Side-chain substitutions in a minibinder against a deazaflavin-dependent oxidoreductase

Target, a nitroreductase-family protein from Actinomycetota (possibly one domain of it): MSLKNWNFRQKPTGMWKRLLRLPVHLYRARLGFIMGERILLLTHRGRVSGRVFQTPVEVVEHDQETDEYIICSGTGPHADWYRNITEQPAEQVQVRNRRWRPHQRMLDGREAAQRFARYEKRHPRTARRLLTSMGKGYDGTENGRAAMMASMPMVAFSYSEWL

Starting binder, 69 residues: NEEEKERRRRVARELIEYMLKLVRESKSEASAEAVRAVVDFFADLFLNFTGDEELVRRFLRAAEREISQ

The predicted pose of the binder on its target:
Amino acid sequence: MSLKNWNFRQKPTGMWKRLLRLPVHLYRARLGFIMGERILLLTHRGRVSGRVFQTPVEVVEHDQETDEYIICSGTGPHADWYRNITEQPAEQVQVRNRRWRPHQRMLDGREAAQRFARYEKRHPRTARRLLTSMGKGYDGTENGRAAMMASMPMVAFSYSEWL
Amino acid sequence: NEEEKERRRRVARELIEYMLKLVRESKSEASAEAVRAVVDFFADLFLNFTGDEELVRRFLRAAEREISQ
Repeated sequence: MSLKNWNFRQKPTGMWKRLLRLPVHLYRARLGFIMGERILLLTHRGRVSGRVFQTPVEVVEHDQETDEYIICSGTGPHADWYRNITEQPAEQVQVRNRRWRPHQRMLDGREAAQRFARYEKRHPRTARRLLTSMGKGYDGTENGRAAMMASMPMVAFSYSEWL
Repeated sequence: NEEEKERRRRVARELIEYMLKLVRESKSEASAEAVRAVVDFFADLFLNFTGDEELVRRFLRAAEREISQ
């Protein structure tokens, strides 16, 4: 889940926006270690503007065997950060105080479903709230979950080079 | 070590104070449910970061008082 997904109704303003963007400020103040491995800061280039953006995104899973960090677009394939990294790979990711240029891969629906199933086991209430807020659900089968994941695409980031 | 643990508690306390201000001032701009989700997320971070359950419990109680007003 990205921080954009925290605002389910409208663009945030005022103090609410400040609260939602608090993770960005912590990273910039070199306090990113507070986030542990729960948040990844994604640096991506706007596909139209060419500007550089930094978007904090929830880590769905850190796969210990492959050393990949998996993130998900809860708002779907049209989320700006997702479209940007589809056009041009992420320039940097940061977890805690470590930054690197990632190798990225887009997950197919079958793999995404497996990783979402594990996320549901680890965070069942959060996962249910997420699905309800997005008007999503599935019949509990793997095929149903995989079909649902088309509207919630996932990306895996692996180590390529430390910065 | 003991010095690092105390430093983490101090950093967390300062962030908590700032967050409680933001929670109070966000009431007119976001639903109570949305604010609680953010508070829950940070409570989990503070627990993992400090290991101090009492600090986190105080944060949760204070945040709920602000949300419920």

The site on the target was largely helical, with a hydrophobic stretch running from Met15 and Trp16 through Leu19, Leu22, Pro23 and Leu26 to Phe33, Ile34 and Met35. It also included the target's aromatic Trp6 and Phe8 and its charged Arg18, Arg38, Glu58, Arg125 and Arg129. The binder, two helices joined by a loop, could not initially be placed on the target with confidence.

All structures and binding outcomes here are computational estimates, and none has been measured. Each step was made on, and compared with, the best design so far, called the reference.

1. Binder Leu45 to Trp and Phe49 to Trp were made together in helix 2, where the uncertain starting model defined no contacts. The pair was disfavored by the calculation. The variant had no reliable placement either, so no structural reason could be given.

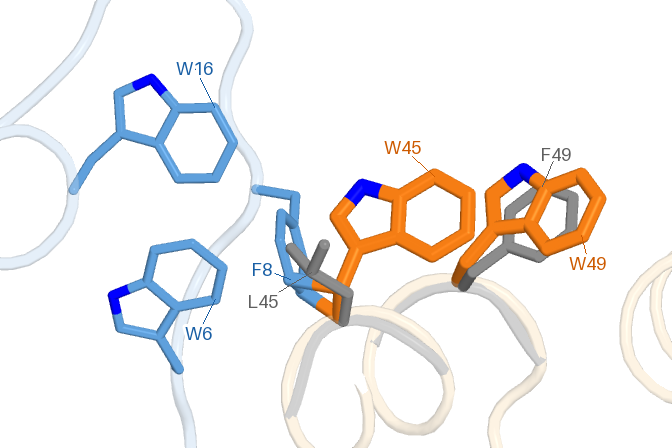
Leu45 to Trp and Phe49 to Trp near target Trp6, Phe8 and Trp16, with the old binder laid onto the new pose (old side chains gray, new orange, target residues blue). Each close-up shows one of several predicted models, with close polar atoms joined by dashes; some don't hold up in repeat predictions, and the text doesn't count them.

2. Val38 to Arg and Phe41 to Val changed two other helix 2 residues whose partners were unknown. This binder came out behind in the prediction. Its position remained uncertain, and the effects of the two substitutions could not be separated.

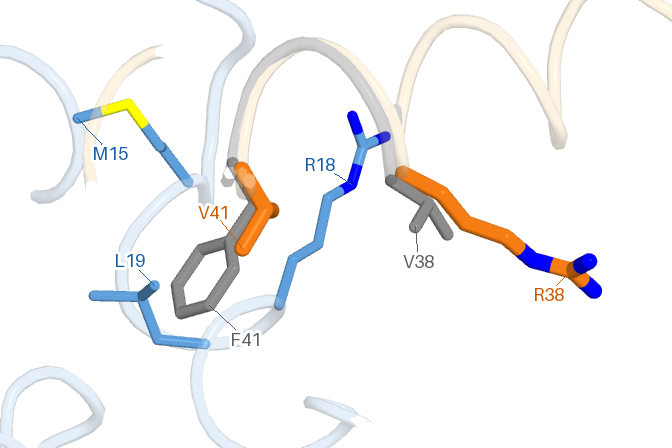
Val38 to Arg and Phe41 to Val near target Met15, Arg18 and Leu19, with the old binder overlaid on the new pose.

3. Ser26 to Tyr enlarged a small polar residue in binder helix 1, again with no established contacts. The result was a predicted loss, which another unreliable model left unexplained. The starting design remained the reference.

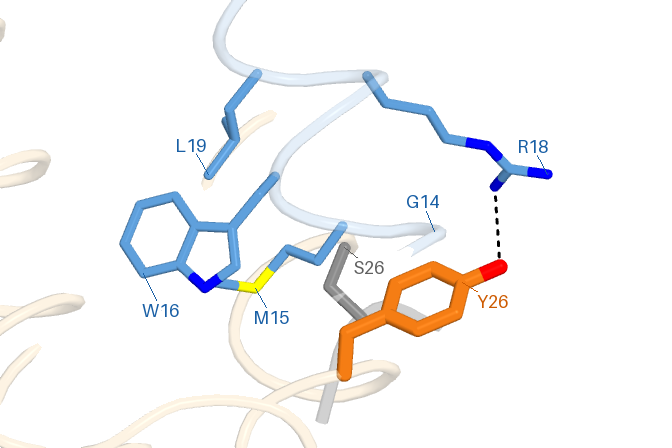
Ser26 to Tyr beside target Met15, Trp16, Arg18 and Leu19.

4. Leu45 to Ile exchanged a binder residue of undefined contacts for its isomer. The calculation favored it, and it became the reference. The binder now took a confident position, with Ile45 against target Ile34, Met35 and Arg38. Branching closer to the backbone may have suited the shape of this patch.

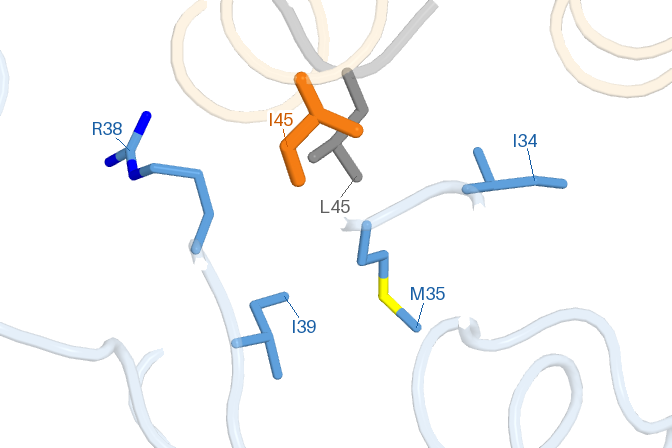
Leu45 to Ile with target Ile34, Met35, Arg38 and Ile39.

5. Glu29 to Lys reversed a charge in the binder loop. The glutamate had touched target Gly14 and Trp16 and hydrogen-bonded to the backbone of Met15 and Trp16. The substitution was predicted to be deleterious and was dropped. Lysine retained only packing against Trp16, probably because it cannot accept hydrogen bonds from the exposed backbone amides at the start of a helix, as a carboxylate can.

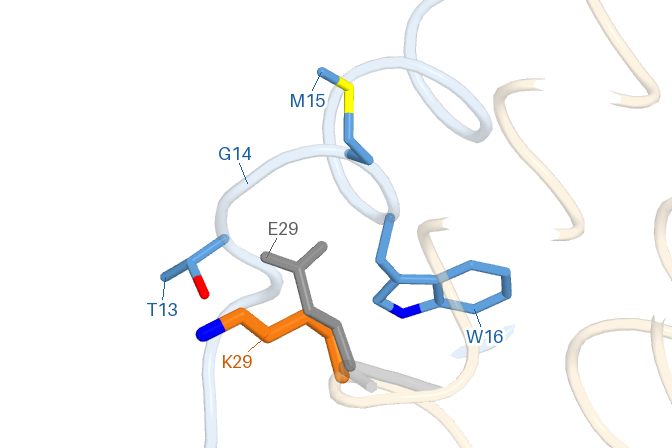
Glu29 to Lys beside target Thr13, Gly14, Met15 and Trp16.

6. Ala37 to Tyr placed a ring in binder helix 2 where alanine had made no consistent contact. It came out ahead in the prediction and was kept. The tyrosine lay against target Phe8, Thr126, Arg129 and Leu130 and hydrogen-bonded to Glu58, apparently filling vacant space while satisfying its hydroxyl. Elsewhere, binder Asp40 met target Arg125, binder Arg36 met the like-charged target Arg129, and binder Glu29 lost its packing with target Trp16.

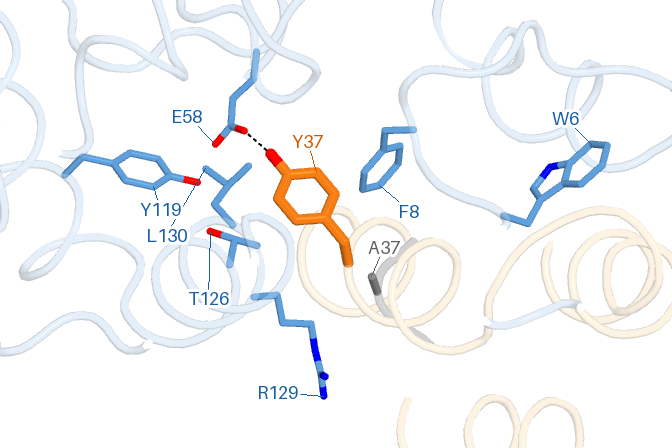
Ala37 to Tyr among target Phe8, Glu58, Thr126, Arg129 and Leu130.

7. Phe42 to Trp enlarged a binder ring that had touched only target Pro23. This gave a predicted gain and was carried forward. The indole kept that contact and added target Leu22, Leu26 and Met35, so it likely covered more of the hydrophobic surface.

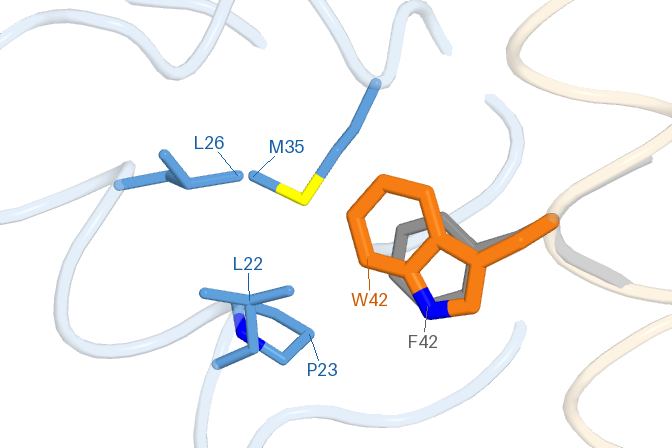
Phe42 to Trp with target Leu22, Pro23, Leu26 and Met35.

8. Ala34 to Leu altered a helix 2 residue that sat against target Trp6 and Trp16. The calculation disfavored it, and alanine stayed. Leucine touched target Trp16 and Ser133, binder Glu33 reached target Thr132, and binder positions 34 and 37 both lost contact with target Trp6. The side chain may have been too bulky for this space.

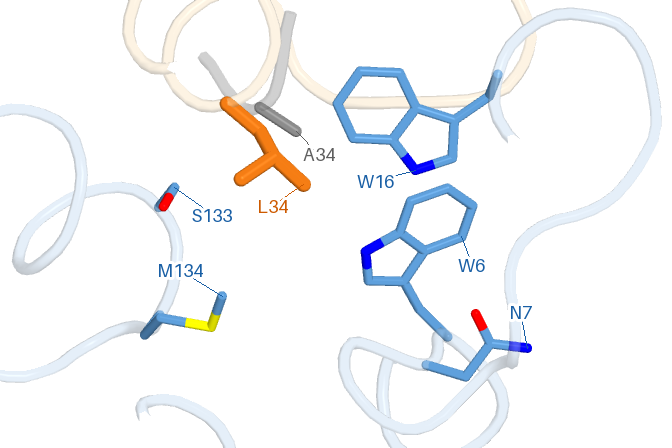
Ala34 to Leu near target Trp6, Trp16 and Ser133.

9. Leu15 to Phe replaced a helix 1 residue that contacted target Leu26 and Ile34. A large predicted loss followed, so leucine was retained. Phenylalanine reached only Leu26, suggesting that a flat, rigid ring fitted between the two target residues less well than a branched aliphatic chain.

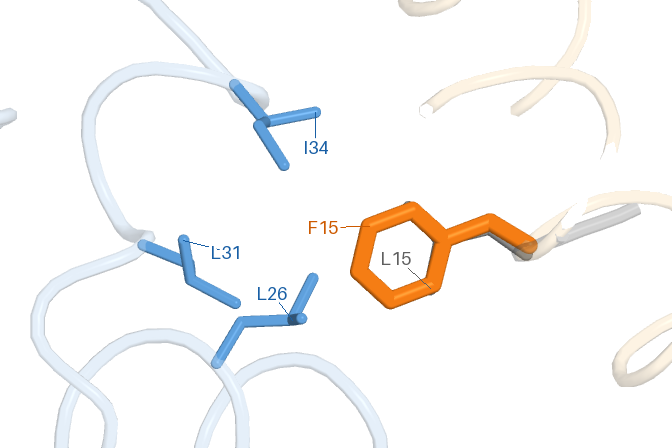
Leu15 to Phe with target Leu26, Leu31 and Ile34.

10. Binder Leu22 to Glu was combined with Phe49 to Tyr. The leucine had rested on target Met15, Arg18 and Leu19, and the phenylalanine on target Phe33 and Ile34. The pair came out far behind in the prediction and was discarded. Tyr49 kept both partners, whereas Glu22 lost Met15 and, along with binder Glu25, formed a salt bridge to target Arg18. Placing a charge on a hydrophobic patch plausibly cost more than the salt bridges returned, although the tyrosine may also have contributed.

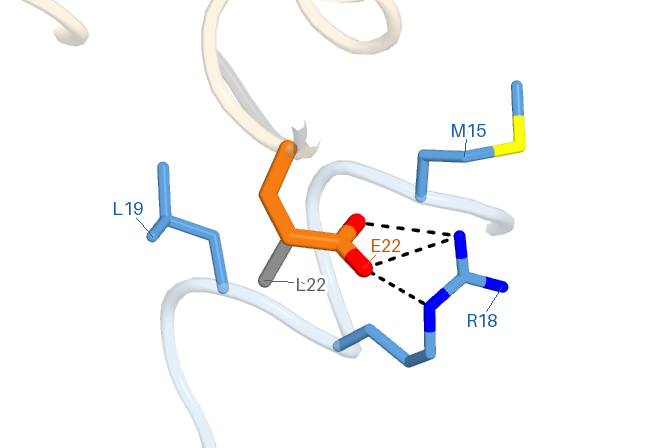
Binder Leu22 to Glu beside target Met15, Arg18 and Leu19.

11. Tyr18 to Leu removed a helix 1 ring that lay against target Leu22. It was predicted to be neutral, and the reference stood. The new leucine only grazed that residue, which suggested that the contact mattered little.

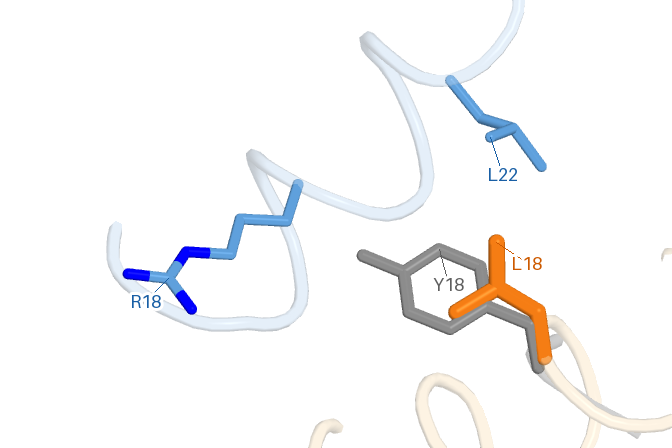
Tyr18 to Leu near target Arg18 and Leu22.

12. Glu33 to Tyr replaced a binder residue that formed a salt bridge with target Arg129. The prediction was essentially unchanged, and glutamate stayed. Tyrosine leaned on target Thr132 instead. Either this packing offset the lost ion pair, or neither interaction was worth much.

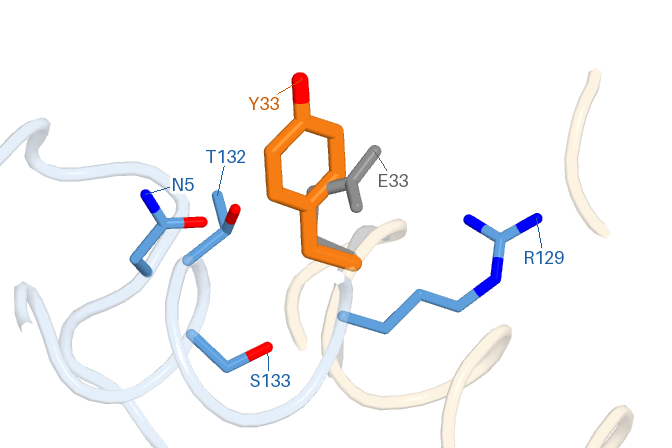
Glu33 to Tyr with target Arg129, Thr132 and Ser133.

13. Arg36 to Gln removed a positive binder charge that lay against target Arg129. The variant came out level in the prediction and was not adopted. Glutamine preserved the contact without the like charge, so any repulsion had probably been mild, perhaps screened by solvent or nearby acidic residues.

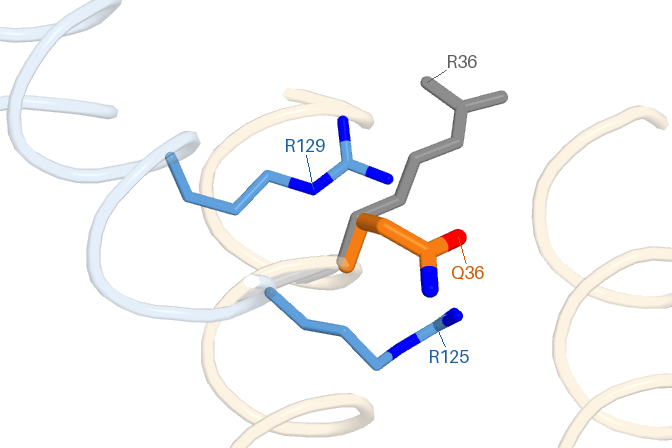
Arg36 to Gln beside target Arg125 and Arg129.

14. Binder Leu22 to Ile was paired with Ile45 to Trp. The first position had touched target Met15, Arg18 and Leu19, and the second target Ile34, Met35 and Arg38. The calculation strongly disfavored the pair, and neither was kept. The binder could no longer be placed reliably. Tryptophan may have been too large at position 45, consistent with step 1, but it was never tested alone.

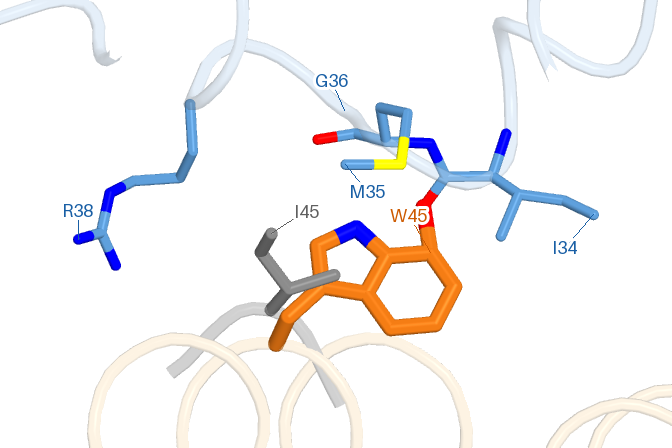
Ile45 to Trp near target Ile34, Met35, Gly36 and Arg38.

15. Met19 to Ile and Phe41 to Ile changed one residue in each binder helix. The methionine had contacted target Leu22, and the phenylalanine target Arg38, Ile39 and Glu58. Together they were predicted to be beneficial, and both entered the reference. Ile19 added target Leu19, while Ile41 kept Arg38 and Glu58 but gave up Ile39. Binder Glu33, Tyr37 and Asp44 gained packing with target Thr132, Glu58 and Arg38, respectively, although Tyr37 lost target Trp6. The helices may have settled more snugly, but neither substitution could be credited alone.

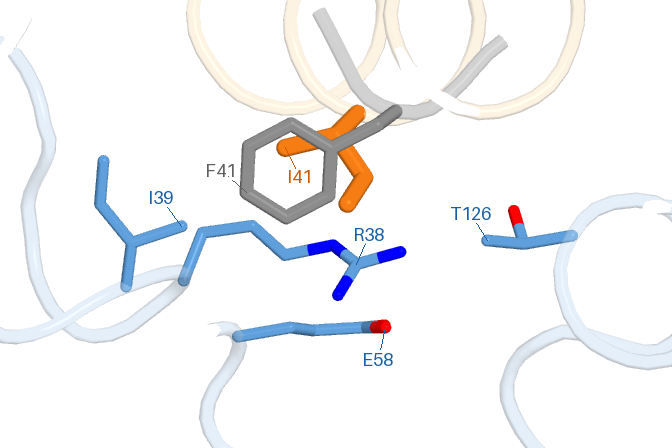
Phe41 to Ile with target Arg38, Ile39, Glu58 and Thr126.

16. Ala34 to Asp introduced a charge where the binder's methyl group met target Trp6, Phe8 and Trp16. There was neither a predicted gain nor a loss, so the reference was unchanged. Aspartate kept Trp16 and hydrogen-bonded to target Ser133, which may have compensated for losing the other two aromatic contacts.

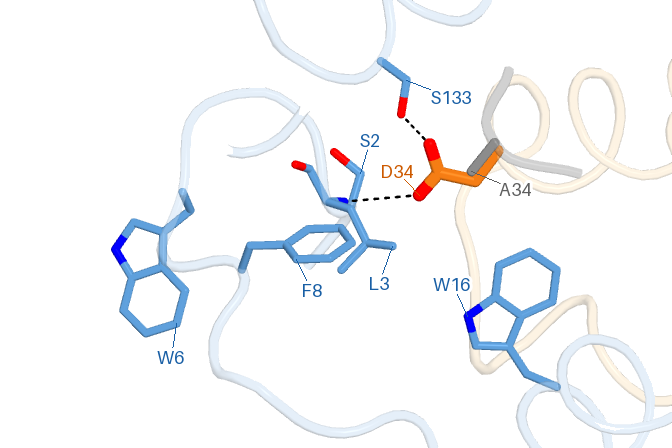
Ala34 to Asp among target Trp6, Phe8, Trp16 and Ser133.

The best design was that of step 15, which came out far ahead of the start in the prediction. It carried Met19 to Ile, Ala37 to Tyr, Phe41 to Ile, Phe42 to Trp and Leu45 to Ile.

Final binder: NEEEKERRRRVARELIEYILKLVRESKSEASAEAVRYVVDIWADIFLNFTGDEELVRRFLRAAEREISQ

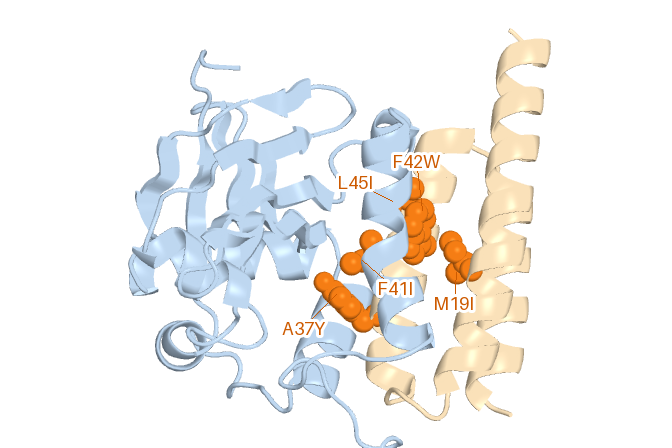
The whole final complex, with the target pale blue, the binder pale orange and the side chains that differ from the start as orange spheres.

Against this target, the predictions favored a hydrophobic binder face with side chains sized to each position. Single substitutions supported isoleucine at 45, tyrosine at 37 for packing and a hydrogen bond to target Glu58, and tryptophan at 42 over the patch around target Pro23. Isoleucines at 19 and 41 were favored as a pair. The predictions also favored keeping binder Leu15, a small residue at 34, and Glu29 as a hydrogen-bond acceptor for the target backbone. In the final model, binder Leu22, Val38 and Phe49 extended the hydrophobic face, and Asp40 and Asp44 paired with target arginines, though none of these was tested alone. Binder positions 18, 33 and 36 each tolerated the one alternative tried.

The predictions argued against phenylalanine at binder position 15, lysine at 29 and leucine at 34. Paired substitutions cast less certain doubt on tryptophan at 45 and on charged residues at 22 or 38.